The target is a MerR-family transcriptional regulator from Enterococcus.

Target sequence: MRRRFDEYKKAAEMFDLSVDTLSYYERVGVIPPVHRHESGYRDYTTNDLNWIYLAKNLRNAGLSIESLIDFAQLAQLRETQNDAI

Starting nanobody, numbered sequentially along the chain: QVQLVESGGGSVQAGGSLRLSCAASGRTFGILVMAWFRQAPGKERENVAVIFWSGGKTYYAESVKGRFTISRDNAKNTVYLQMNSLKPEDTAVYYCAAWRYDSSPPYGGVLELYWGQGTQVTVSS

Predicted starting complex, target first:
């Protein structure tokens, strides 16, 4: 992807989600933190897209935001990272 | 890598039943969620049913609730979709999907998404 600014909007459009919803999901922990380039722009990977797709489908199936946060946190607790992004 | 192989598709008359199977093989340890999706001609692929591997909780699209049942057989690494009271609008290619979490990377696990090849279900009036 050549346009750094457009990656965020492109991810939102791909899943028919608003940019605000994607930002919210990352902020509250529905999806893990997205890696950023040295320039500070988000670098969406296949891993990030797979998390977003899972979250979208589980929300559509009726899972609460709180349940998705818990699910994502349990998966991430197998990592040795101590800092939140 | 995970391979998903679907079977059980076919043609039935409205009101009939079909049972789809999705056999998972390969590195199936780490599968968190499996699901059935479907895609009708001219429509977007949509989720039909979801099953969590841990605890076995299930979720359904409103359009199939009460008619479809997702289940699993852990010994066979297989997920099923029992489709009862089939309607012409259930006609679609049905896909099995699996989200697998690979925790082996030292700095963070990765969530993988795998798809089956799809199996056609046709429901005639």
């Amino acid at each position: 992807m050549r346009r750094r600014f457009d990656e965020y909007k492109k991810a939102a459009e791909m899943f028919d989600l608003s940019v605000d919803t994607l930002s919210y999901y990352e902020r509250v922990g529905v999806i893990p933190p997205v890696h950023r380039h040295e320039s500070g722009y988000r670098d969406y990977t296949t891993n990030d897209l797979n998390w977003i797709y899972l979250a979208k489908n589980l929300r559509n199936a009726g899972l609460s935001i709180e349940s998705l946060i818990d699910f994502a946190q349990l998966a991430q607790l197998r990592e040795t990272q101590n800092d939140a992004i | 890598q995970v391979q998903l192989v679907e079977s059980g598709g076919g043609s039935v008359q409205a009101g009939g039943s079909l049972r789809l199977s999705c056999a998972a093989s390969g590195r199936t340890f780490g599968i968190l969620v499996m699901a059935w999706f479907r895609q009708a001609p001219g429509k977007e692929r949509e989720n039909v049913a979801v099953i969590f591997w841990s605890g076995g909780k299930t979720y359904y699209a409103e359009s199939v609730k009460g008619r479809f049942t997702i289940s699993r057989d852990n010994a066979k690494n297989t997920v099923y979709l029992q489709m009862n009271s089939l309607k012409p609008e259930d006609t679609a290619v049905y896909y099995c999907a699996a989200w697998r979490y690979d925790s082996s990377p030292p700095y963070g696990g990765v969530l993988e998404l795998y798809w089956g090849q799809g199996t056609q279900v046709t429901v005639s009036s």

Every structure and binding outcome here is computed by a model rather than measured.

## Mutant 1

Under S54R/V110T, the interface is predicted to become stronger. In the binder's CDR2, S54 has no lasting contact, while arginine's long, positive side chain forms a salt bridge with the target's D83. In CDR3, threonine rests against target N47 just as valine does. The salt bridge is the likelier cause, though the changes come together. We carry both forward as the running best.

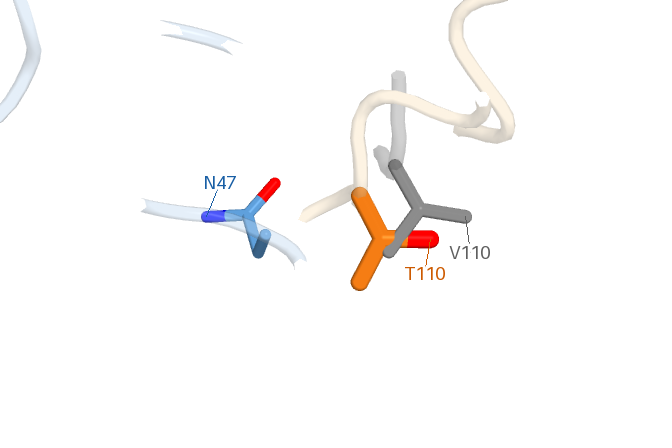
V110T beside target N47, with the old side chain gray, the new one orange and target residues blue. These views use one predicted model apiece and draw its polar contacts as dashes; the text goes by what most predictions agree on, which may be fewer bonds.

## Mutant 2

Benchmarked against the running best, F29S/F52S ranks lower for predicted binding. The binder's F29, in CDR1, lies against target N82, and its F52, in CDR2, covers the target's hydrophobic L58, L63 and F71. Small, polar serines keep none of these contacts, so either loss could be responsible.

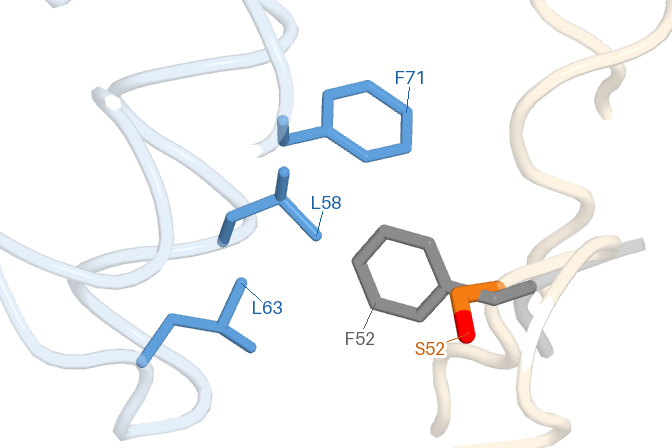
F52S with target L58, L63 and F71.

## Mutant 3

V33I/G109Y, set against the running best, is expected to be a far weaker binder. In CDR1, isoleucine keeps valine's contacts with target L54 and F71 and adds L58. In CDR3, tyrosine only grazes target N47, as glycine does. The contacts don't explain the drop, though crowding or lost glycine flexibility might.

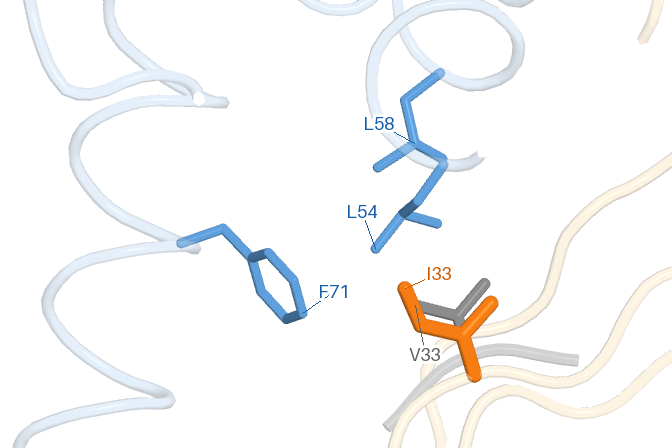
V33I with target L54, L58 and F71.

## Mutant 4

In the model, W99V/T110D/L111Y engages the target far less strongly than the running best. Before these CDR3 changes, the binder's W99 hydrogen-bonds to the backbone of target N50 and leans on Y53 and L54. Binder T110 touches target N47, while binder L111 bonds through its backbone to target N47 and N50 and nestles against N50, W51 and L54.

Afterwards, the model cannot place the binder reliably. Losing a large ring, adding a charge and enlarging a well-packed leucine are all plausible culprits.

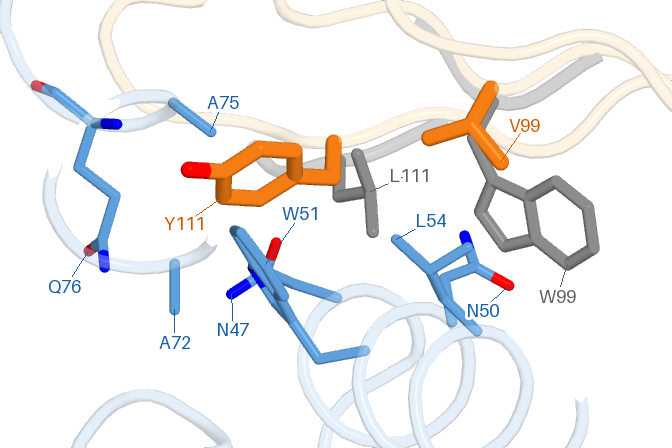
L111Y and W99V laid onto the earlier design's pose, with target residues including N47, N50, W51 and L54.

## Mutant 5

The predicted effect of W53L/Y101F on binding is detrimental. In CDR2, leucine keeps tryptophan's contact with target I85, but offers less surface. In CDR3, phenylalanine retains tyrosine's contacts with target W51 and Q76 while trading Q81 for A75. The smaller side chain or the missing hydroxyl may matter; we cannot separate them.

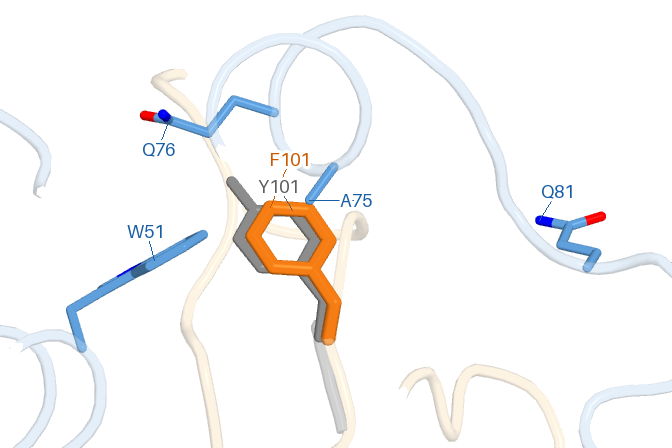
Y101F with target W51, A75, Q76 and Q81.

## Mutant 6

Carrying L32F/Y101M, the binder is predicted to bind far worse than the running best. Its L32, in CDR1, fits against target F71 and A75, and its Y101 against target W51, Q76 and Q81. With one position bulkier and the other stripped of its ring, no convincing arrangement emerges, perhaps because the shapes no longer match.

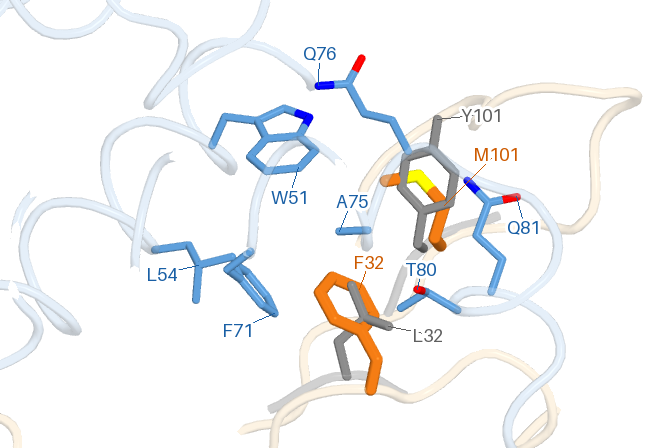
Y101M and L32F with target residues including W51, F71, A75 and Q76.

## Mutant 7

Under V33F, the modelled interface becomes much weaker. The binder's valine sits against target L54 and F71, and phenylalanine leaves the docking uncertain. This single change suggests a space too tight for a ring. That also fits the earlier isoleucine result, without proving isoleucine was at fault.

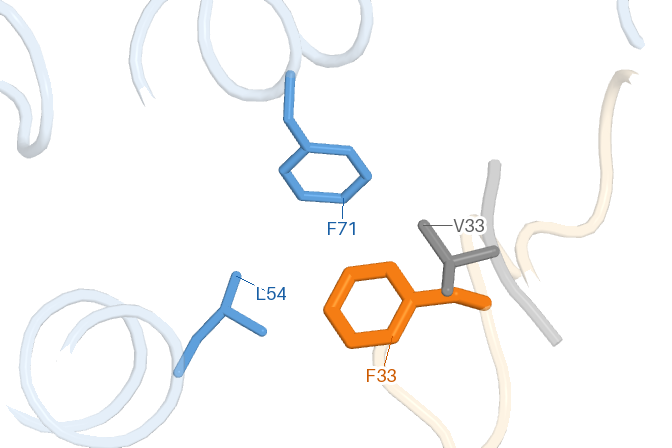
V33F with target L54 and F71.

## Mutant 8

Compared with the running best, R54L ranks lower in computed binding. The binder loses its salt bridge to target D83, and leucine merely brushes target R78. Arginine's reach and charge seem to suit this loop, which supports its role in the first mutant.

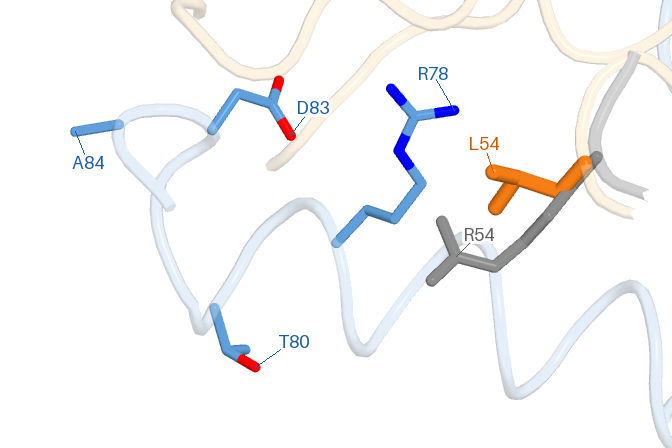
R54L with target R78, T80, D83 and A84.

## Mutant 9

I31V is expected to be about equivalent to the running best as a binder. This CDR1 isoleucine skims target A84, and valine skims I85. With so little contact, one methyl group apparently matters little, and we keep isoleucine.

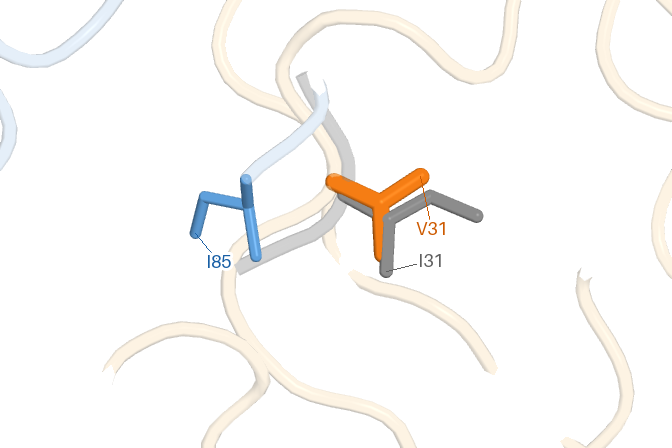
I31V with target I85.

## Mutant 10

V50L is predicted to engage the target more strongly than the running best. Both side chains at this CDR2 position meet target L58. No new partner appears, but leucine's extra carbon probably fills the hydrophobic space more snugly. This becomes the running best.

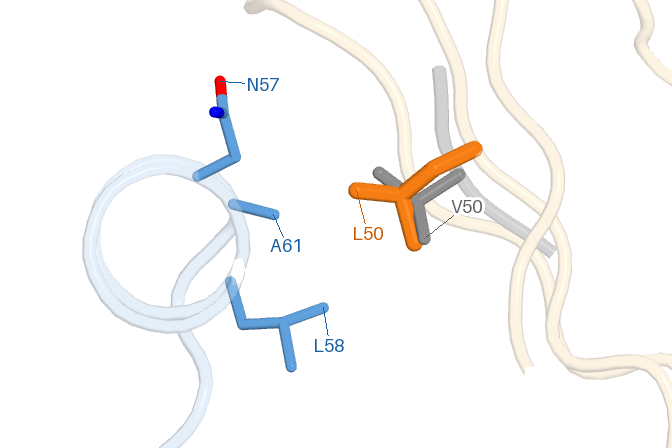
V50L with target N57, L58 and A61.

## Mutant 11

The computed effect of L113W on binding is strongly detrimental. Tryptophan keeps this CDR3 leucine's contacts with target N50 and Y53. Elsewhere, though, binder V33 loses target L54, and binder W99 loses its hydrogen bond to the backbone of target N50. The double ring seems to push its neighbours out of place.

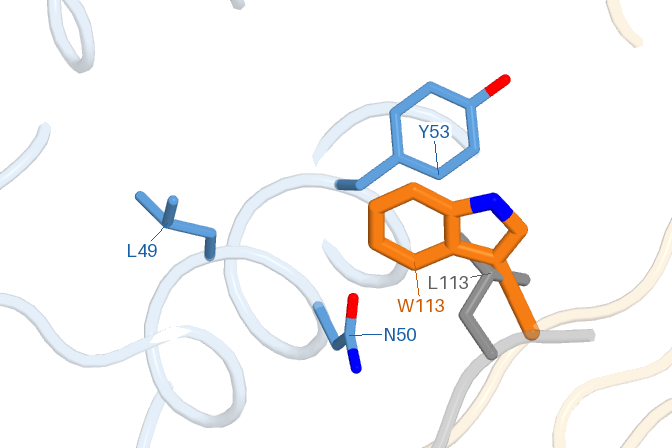
L113W with target L49, N50 and Y53.

## Mutant 12

Carrying L113Q, the binder is modelled to bind much like the running best. Glutamine still touches target N50 but gives up Y53. The position apparently tolerates a polar side chain of moderate size better than tryptophan's bulk. Leucine stays.

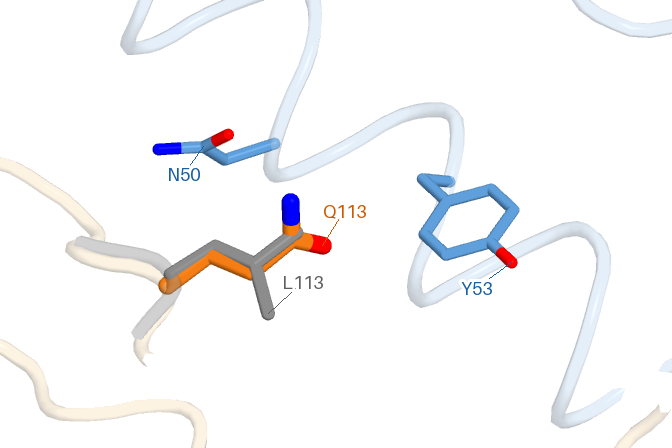
L113Q with target N50 and Y53.

## Mutant 13

Under R54K/S103I/L111F, the interface is predicted to weaken greatly. In the running best, binder R54 now rests on target A84 and I85; lysine hardly reaches the target, grazing E79. In CDR3, isoleucine at 103 turns a faint touch on target R78 into packing against R78 and Q81. Phenylalanine at 111 preserves leucine's partners and backbone bonds, but binder F52 loses target L63.

The lost contacts, or crowding by the new ring, may outweigh the added packing.

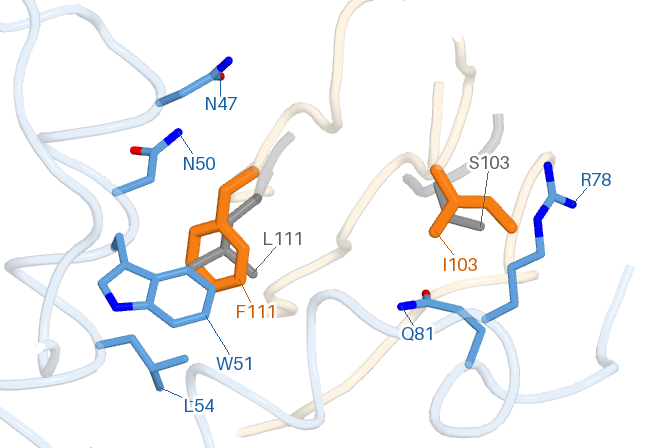
L111F and S103I with target N47, N50, W51, L54, R78 and Q81.

## Mutant 14

Against the running best, T110P ranks lower for predicted binding. Both binder residues contact target N47, so the contacts offer no explanation. Proline restricts the backbone and removes its amide hydrogen, which may disturb the bonds made by the binder's neighbouring L111.

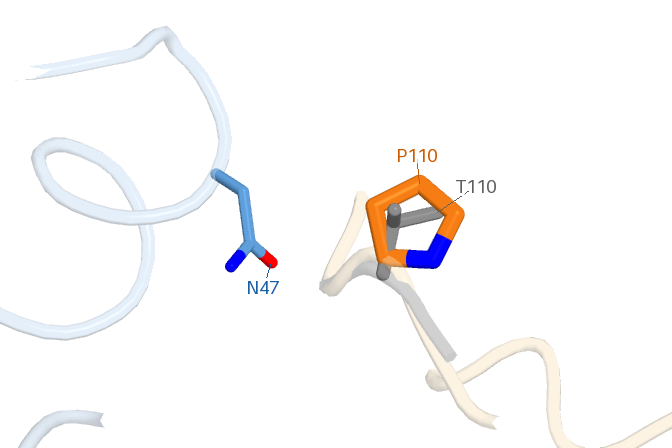
T110P with target N47.

## Mutant 15

L50M/L111R is expected to be a weaker binder than the running best. Methionine keeps target L58 and adds N57. Arginine lies against target P32, N47 and W51 and keeps the backbone bond to N50, but loses the bond to N47 and the packing on N50 and L54.

The effects spread: binder L32 and W99 gain target W51, and binder R54 gains target R78, while binder F52 loses target L63 and binder T110 loses target N47. The new contacts seem a poor trade, possibly because a charge replaces leucine at a largely hydrophobic spot.

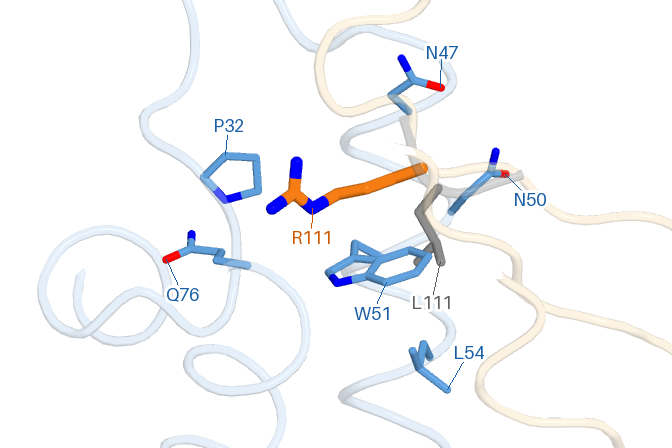
L111R with target P32, N47, N50, W51, L54 and Q76.

## Mutant 16

In the model, G109A engages the target less strongly than the running best. Like glycine, alanine scarcely meets target N47. However, binder T110 loses that residue, while binder S103 gains target R78. One methyl group appears to reshape CDR3, suggesting that the loop needs glycine's flexibility, consistent with the earlier tyrosine mutant.

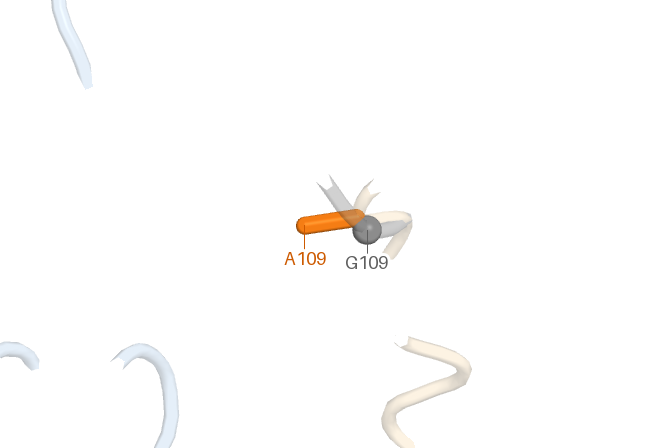
G109A, with no target residue close enough to be drawn.

## Mutant 17

The predicted effect of F52L/G55V/L113F on binding is favorable. Leucine at 52 only lightly touches target L58, L63 and F71, which phenylalanine covers. Also in CDR2, position 55 goes from grazing target I85 to packing on A84 and I85, with a hydrogen bond between its backbone and that of I85. Phenylalanine at 113 keeps target N50 and Y53, apparently without tryptophan's disruption.

Binder L50 also gains target A61, and binder W99 gains target N57. The firmer hold on the target's tail is a plausible cause, though no change is isolated. We keep all three.

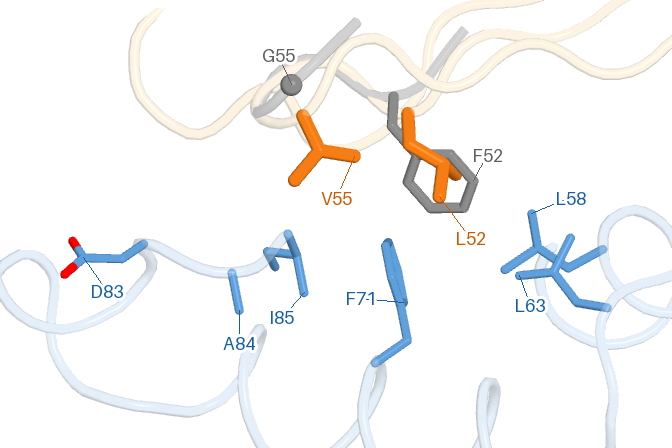
F52L and G55V with target L58, L63, F71, D83, A84 and I85.

## What the predictions favor

That last mutant is the overall best. It carries V50L/F52L/S54R/G55V/V110T/L113F, has a confidently modelled interface, and is predicted to bind far better than the starting nanobody.

Final sequence: QVQLVESGGGSVQAGGSLRLSCAASGRTFGILVMAWFRQAPGKERENVALILWRVGKTYYAESVKGRFTISRDNAKNTVYLQMNSLKPEDTAVYYCAAWRYDSSPPYGGTLEFYWGQGTQVTVSS

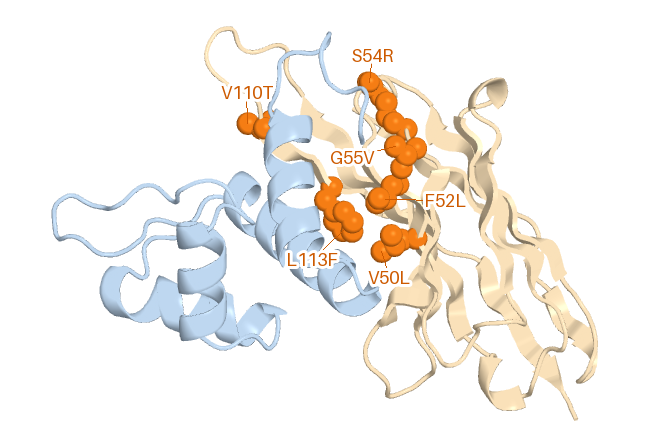
The whole final complex, with the target pale blue, the binder pale orange and the side chains that differ from the start as orange spheres.

The predictions favor closely fitted hydrophobic side chains against the target's helices. Binder L32 and V33 meet target F71, with V33 also on L54, and leucine does better than valine at binder position 50, against target L58. Binder Y59 covers target A61 and L63, while framework F37 and W115 lie against target Y53.

In CDR3, they favor keeping W99 and L111, which combine packing with hydrogen bonds around target N47 to L54, and tyrosine at 101, against target W51 and Q76. Binder position 113 accepts leucine or glutamine, and phenylalanine in the final combination.

At the target's tail, they favor binder R54 and V55. Both end up packing on target I85 and bonding to its backbone, so arginine's value may extend beyond its early salt bridge.

The clearest changes to avoid are phenylalanine at binder position 33, tryptophan at 113, leucine at 54, proline at 110 and alanine at 109. Mutants replacing binder W99, Y101 or L111, or putting serine at 52, also lose predicted binding, though always alongside other changes. Added bulk appears to help only where the surrounding contacts survive it.